Designing a minibinder against a thioredoxin domain-containing protein from Burkholderiales

Our target is a thioredoxin domain-containing protein from Burkholderiales: MSASEPLLIACLCAAWCGTCREYEPLFDSLRVEHPDAQFAWVDIEDNDEVLGPIDVENFPTLLIARGDTPLFFGTVLPHVQTLARLVQSAAEGNLPGVREMGLEGMPARIRALRSHDV

We start from this minibinder: PSLAAKVERLRGKPPLEAVRGILGAALEEARRLLREADFASEEHRERVRSFVEAARRFLRLIRELRREPGKSPEDIRIRLAWINIVRRLRRALQ

A model of the two together, with the target as the first chain:
Amino acid sequence: MSASEPLLIACLCAAWCGTCREYEPLFDSLRVEHPDAQFAWVDIEDNDEVLGPIDVENFPTLLIARGDTPLFFGTVLPHVQTLARLVQSAAEGNLPGVREMGLEGMPARIRALRSHDV
Amino acid sequence: PSLAAKVERLRGKPPLEAVRGILGAALEEARRLLREADFASEEHRERVRSFVEAARRFLRLIRELRREPGKSPEDIRIRLAWINIVRRLRRALQ
């Protein structure tokens, strides 16, 4: 399948959120286990352009996408086991997809932040 | 006072009472633009419309608020709404 593009695992958060600061090292710990995936920690006060028309209503909020196709978008409990399960399901093609309007450009906008960070 | 000036005032994180006043004025100006202006693009019109809708929701949200929002779970939603409304106002200017 030529659409076997890399997974993007993005966490949308803000620096003032204590839950986010505690979650960040757990989020980073999974990066080693998924070397083919891109992990992005996005502070949405600094990088609000990634959101486009989407409002984030709680933290932490995950976006998981393959290429430009969102596979998961939502608030999650800040537990590494929850993240590990979601990432594994995404890698296996076992997530049901997302029908929320306005998400289609978010993966590309987040990936653009990473390339400017290099 | 322009919408751009209101964005800058909101970025300074003024007291909640001032936020109500500033945002209320911005909302009325945005509504006037939707009624009266020739927009350069439908995308710009939609950004202004989006701000109006979000501003109305936010003003309702903080109308019931009796204290400055803190860092509690309940207050996270209000702080996020603030981020979202400042973002939408800024985008309405572009």

Everything I say about binding, structures and outcomes alike, is computed rather than measured.

Round one is R77V+R87E, both in the binder's fourth helix. In silico, affinity declines relative to the starting design. Two positive side chains give way to a hydrophobic one and an acid, but neither design can be placed reliably on the target, so contacts cannot tell us why. We keep the starting design.

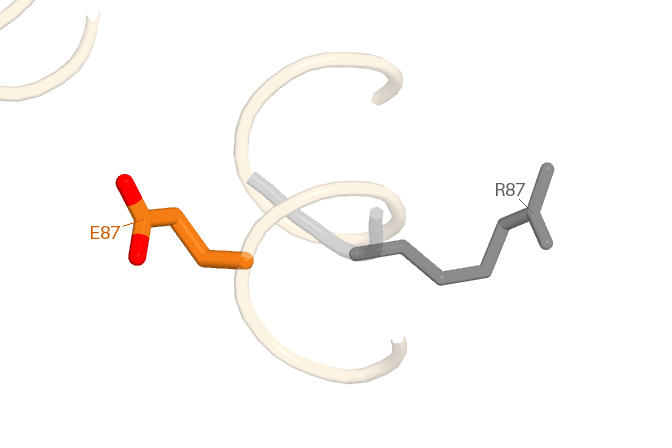
R87E with the old binder laid onto the new pose, the old side chain gray and the new one orange; target residues, blue in close-ups, are too distant to draw here. These views use one predicted model apiece and draw its polar contacts as dashes; only those that persist from model to model count as bonds in the text.

Round two brings R79F+R87H+R88Y, and the binder is predicted to bind less readily. Three flexible arginines on the fourth helix become rings. There is still no trustworthy picture of the complex to explain the result, and we set these changes aside.

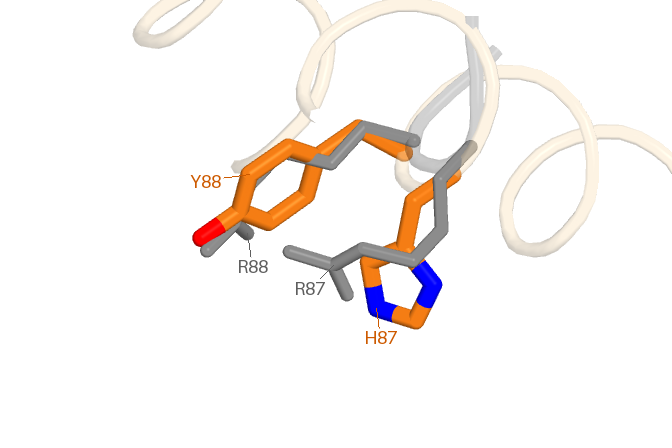
R87H and R88Y, with the old binder laid onto the new pose and no target residue near enough to draw.

Round three is R87S alone. The way I see it, this is a predicted gain for binding. We now have a pose we can interpret: the binder's Ser87 hydrogen-bonds to the backbone of the target's Asp48 and rests against its Leu51. My inference is that a small side chain lets the fourth helix settle close to the target. This becomes the best design so far.

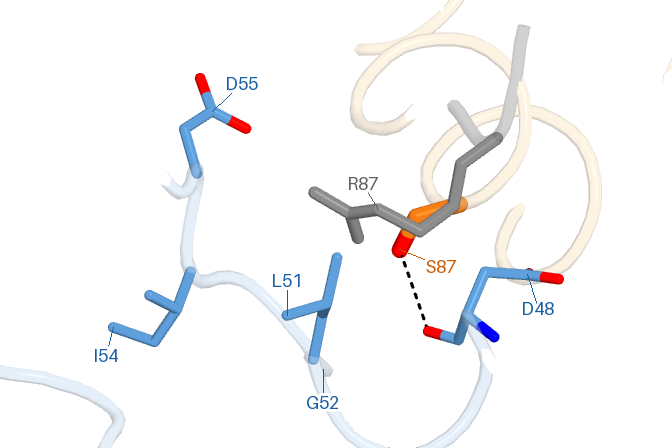
R87S beside the target's Asp48, Leu51, Gly52, Ile54 and Asp55.

Round four adds K71M+R91H, and computed affinity improves. In a binder loop, Lys71 only grazes the target's Trp16, whereas Met71 packs against it, as suits a flexible nonpolar side chain next to an aromatic ring. The binder's His91 lies against the target's Gly52 and Pro53, just as the arginine does.

The charge pairs shift too. The binder's Arg11 and Lys13 let go of the target's acidic stretch, while its Arg56 pairs with target Asp48 and its Arg63 with target Glu45 and Asp46. I cannot divide the credit between the two changes, and we carry both forward.

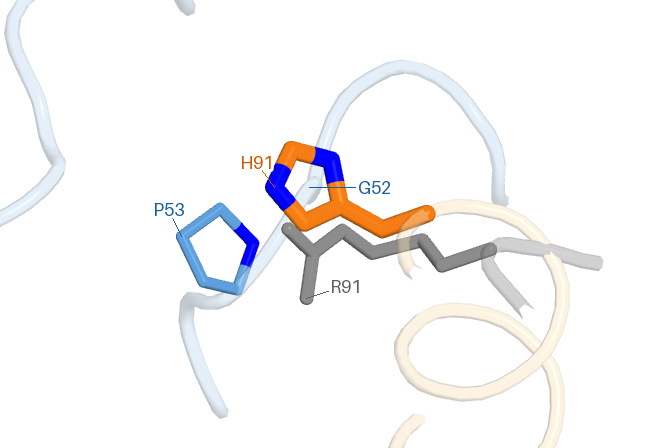
R91H beside the target's Gly52 and Pro53.

With R79L, in round five, the binder is expected to bind far less readily. The binder's Arg79, on the fourth helix, does two jobs: it lies against the target's Trp16 and forms a salt bridge with its Glu45. Leucine is shorter and uncharged, and with it the binder has no dependable placement. Reach and charge may both matter here, and the arginine stays.

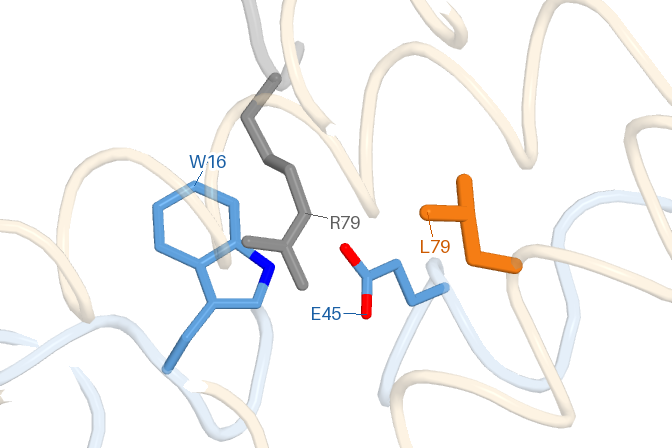
R79L laid onto the earlier design's pose, with the target's Trp16 and Glu45.

Round six is N84F, which I read as a large predicted loss. The binder's Asn84, midway along the fourth helix, touches the target's Asp55 and hydrogen-bonds to the backbone of its Val56. A phenylalanine side chain is bulkier and cannot make that bond, which may be why the variant finds no convincing pose. We drop it.

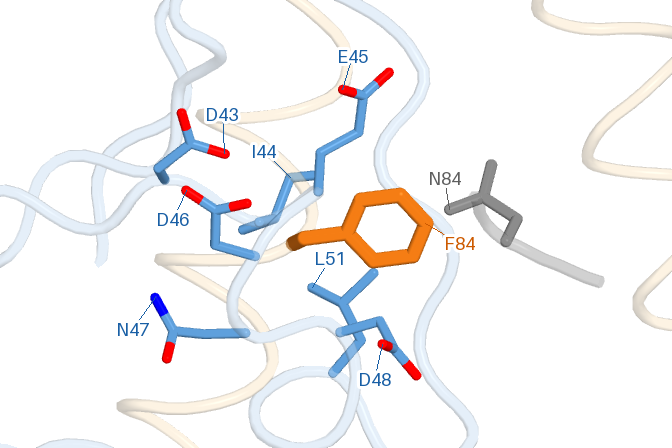
N84F laid onto the earlier design's pose, with the target's Asp43 through Asp48 and Leu51.

Round seven tries N84P. Modelled affinity falls far below the best design so far, and again the placement is uncertain. Proline tends to disrupt a helix, but what it shares with phenylalanine is the lack of a polar side chain. Together, the two rounds suggest that the bond to the target's Val56 backbone matters. The binder keeps Asn84.

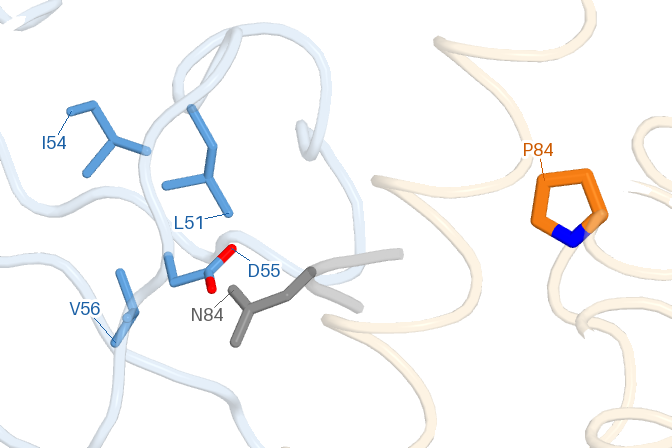
N84P laid onto the earlier design's pose, with the target's Leu51, Ile54, Asp55 and Val56.

Round eight makes L59R in the third helix, and the binder is predicted to bind about as before. The leucine leans on the target's Glu45. The arginine hydrogen-bonds to the backbone of target Glu45 and Asp46, packs against that aspartate and forms a salt bridge with target Asp48. Perhaps the cost of fixing a long side chain in place and stripping away its water offsets these extra contacts. We stay with leucine.

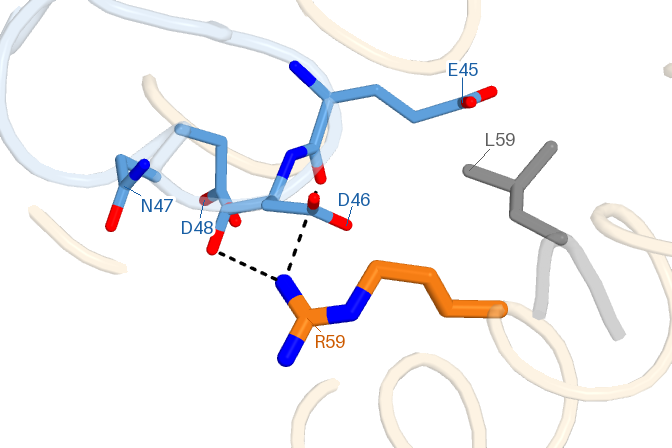
L59R beside the target's Glu45, Asp46, Asn47 and Asp48.

Round nine is I83T+S87R+H91R. To my eye, the prediction is a large loss for binding. The binder's Ile83 packs against the target's Ile44 and Glu45, which the smaller, more polar threonine hardly reaches. Binder Arg87 gains a salt bridge to target Asp55 and a bond to the Ile54 backbone, but gives up serine's bond to the Asp48 backbone. Binder Arg91 keeps touching target Gly52 and loses Pro53.

Other contacts go as well, including those from binder Arg88 to target Pro53 and from binder Arg90 to target Glu49. The whole helix may sit less snugly, though no single change can take the blame. None is kept.

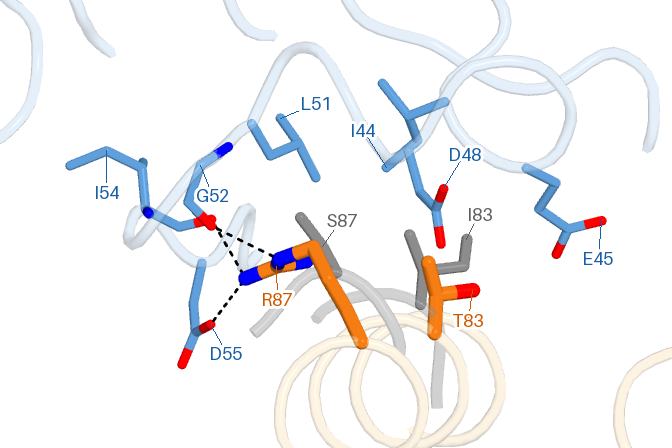
S87R and I83T among target residues including Ile44, Glu45, Asp48, Leu51 and Asp55.

Round ten is R88K, and in silico affinity improves over the best design so far. The binder's Lys88 retains arginine's salt bridge to the target's Asp55 and its hydrogen bond to the Pro53 backbone, while no longer packing against that proline. Elsewhere, the binder's Arg11 returns to target Asp46 and Asp48 and its Lys13 to target Glu45, as its Arg56 and Arg63 lose their salt bridges. The local contacts do not explain the gain, though this rearrangement might contribute. We carry the lysine forward.

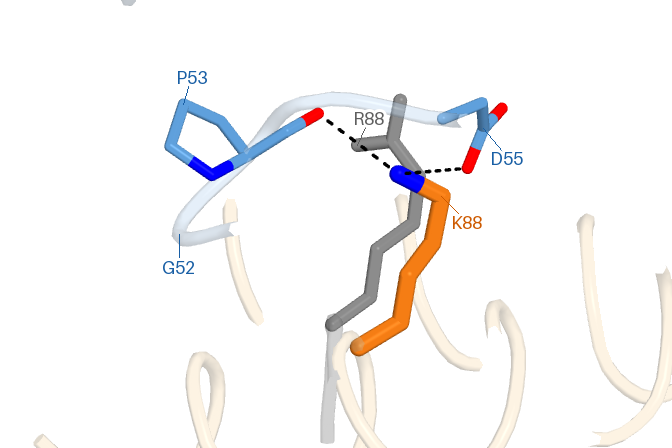
R88K beside the target's Gly52, Pro53 and Asp55.

Round eleven applies I83T+S87R+H91R again, now alongside the binder's Lys88. The binder is expected to bind much less readily. Before the changes, these three positions span the target from Ile44 to Pro53; afterward, there is no reliable pose to inspect. The combination fares badly with either residue at binder position 88, and we discard it.

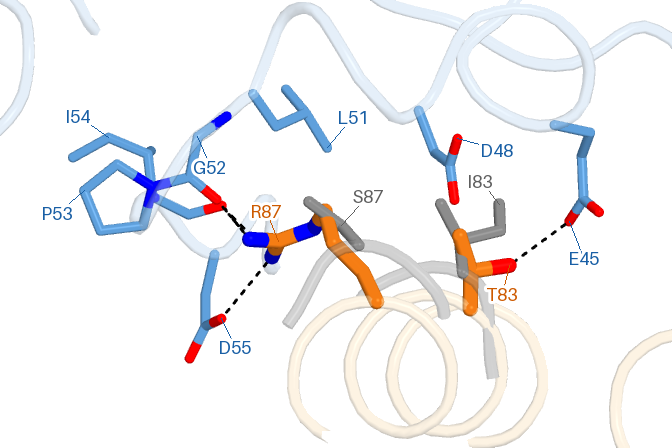
S87R and I83T with target residues including Glu45, Asp48, Leu51, Pro53 and Asp55.

Round twelve is P1Q+R31E+R56A, and as I see it, this is a computed gain. The changes lie at the binder's N-terminus and in its second and third helices, and none has a lasting contact with the target before or after. The binder's Arg11 does pick up packing against the target's Asp46. An indirect effect on the fold or its charge balance is possible, but the contacts leave the cause open. All three changes stay.

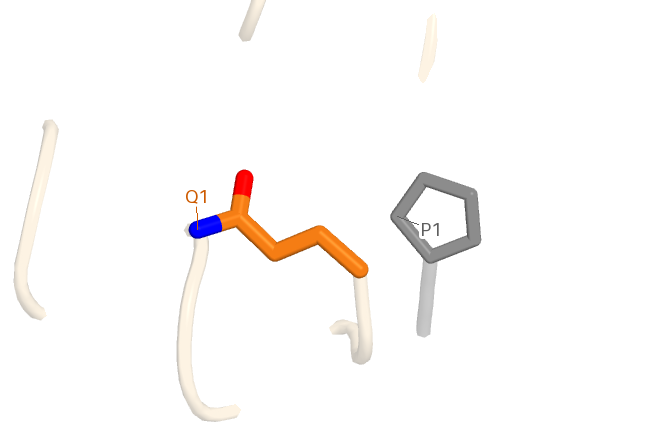
P1Q, with no target residue near enough to draw.

Round thirteen is S87R+K88R+H91R. Predicted affinity drops steeply from the best design so far. Binder position 88 keeps its salt bridge to the target's Asp55. Binder Arg87 again reaches target Ile54 and Asp55 while losing the Asp48 backbone bond, and binder Arg91 again loses target Pro53. The binder's Arg11 and Lys13 also shed contacts. Its Ile83 is intact this time, so I suspect the arginines at 87 and 91, though this round isolates neither. We keep the previous design.

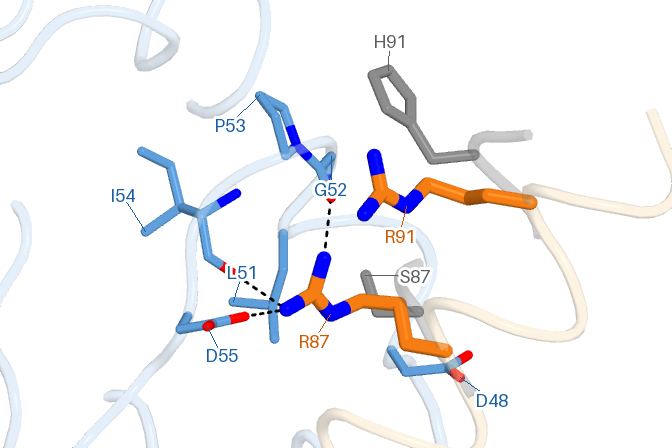
S87R and H91R beside the target's Asp48 and Leu51 through Asp55.

After S87A+K88R, in round fourteen, the binder is predicted to bind more readily. Its Ala87 still nestles against the target's Asp48 and Leu51, without serine's hydrogen bonds to the backbone of target Asp48 and Gly52. Binder Arg88 holds the salt bridge to target Asp55 and adds a bond to the Pro53 backbone, which lysine is no longer making by this stage. Either change could be responsible, but serine's hydroxyl appears dispensable, suggesting that small size is what suits position 87. Both go forward.

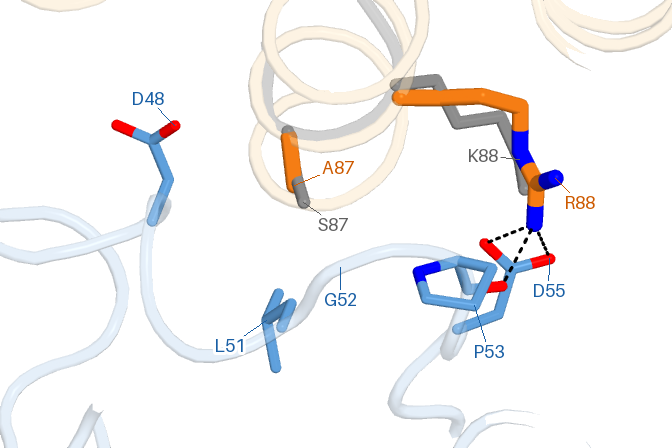
S87A and K88R beside the target's Asp48, Leu51, Gly52, Pro53 and Asp55.

Round fifteen is R11P+P69E+H91R, which I take as a large loss in modelled binding. From the first helix, the binder's Arg11 bonds to the backbone of the target's Asp46 and forms salt bridges with its Asp48 and Glu49. Proline offers none of that and may distort the helix. Binder Pro69, in a loop, has no steady partner on the target, while binder His91 covers target Gly52 and Pro53. The variant cannot be placed with confidence, and the causes remain entangled. We leave it behind.

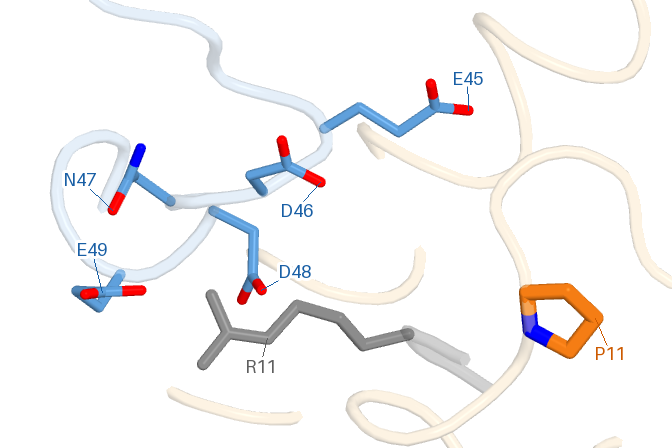
R11P laid onto the earlier design's pose, with the target's Glu45 through Glu49.

Round sixteen is R79F+I83V, and computed affinity declines sharply. The binder's Arg79 now touches only the target's Trp16, whereas Phe79 also reaches target Ala14, Glu45 and Phe59. Binder Val83, one carbon shorter than isoleucine, keeps target Ile44 but loses Glu45. The lost charge at 79 or the thinner packing at 83 may outweigh the ring's added contacts. Neither change is kept.

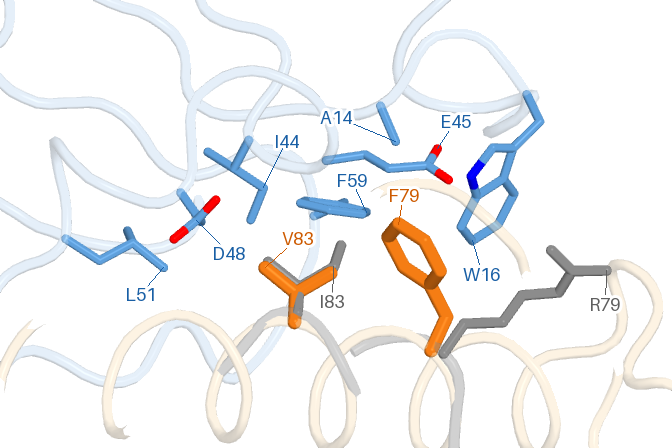
I83V and R79F among target residues including Ala14, Trp16, Ile44, Glu45 and Phe59.

The best design overall comes from round fourteen and differs from the start by P1Q+R31E+R56A+K71M+R87A+R91H. It has a confidently modelled interface and is predicted to bind far better than the starting design.

Here is its sequence: QSLAAKVERLRGKPPLEAVRGILGAALEEAERLLREADFASEEHRERVRSFVEAAARFLRLIRELRREPGMSPEDIRIRLAWINIVARLRHALQ

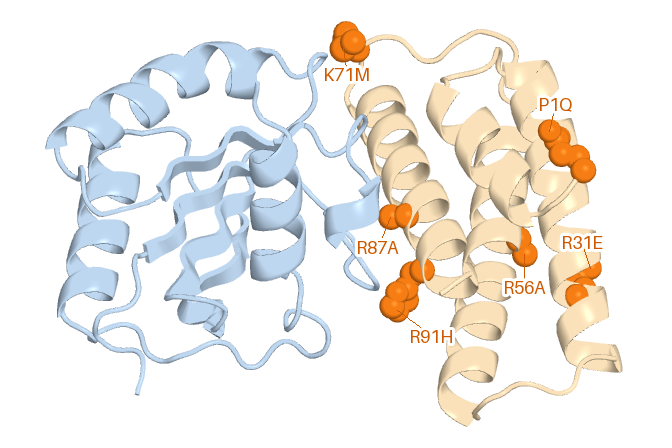
The whole final complex, with the target pale blue, the binder pale orange and the side chains that differ from the start as orange spheres.

So what does this target want? The predictions favor a helix laid along its stretch from Ile44 to Phe59. At one end, the binder's Met71, Ile76 and Arg79 gather around the target's Trp16. Hydrophobic binder residues follow, Leu80 against target Val56 and Phe59, and Ile83 against target Ile44 and Glu45, while the binder's polar Asn84 bonds to the target's Val56 backbone. Farther along, the binder does best with a small alanine or serine at 87 against target Asp48 and Leu51, a lysine or arginine at 88 for target Asp55, and histidine at 91 over target Gly52 and Pro53. The binder's positive Arg11, Lys13 and Arg90 meet the target's acidic patch of Glu45, Asp48 and Glu49.

The predictions argue against leucine at binder position 79 and against phenylalanine or proline at 84. They also disfavor combinations that shrink Ile83, put proline at 11 or restore arginine at 87 and 91. Acidic as this surface is, they favor a close fit over simply adding positive charge or more contacts.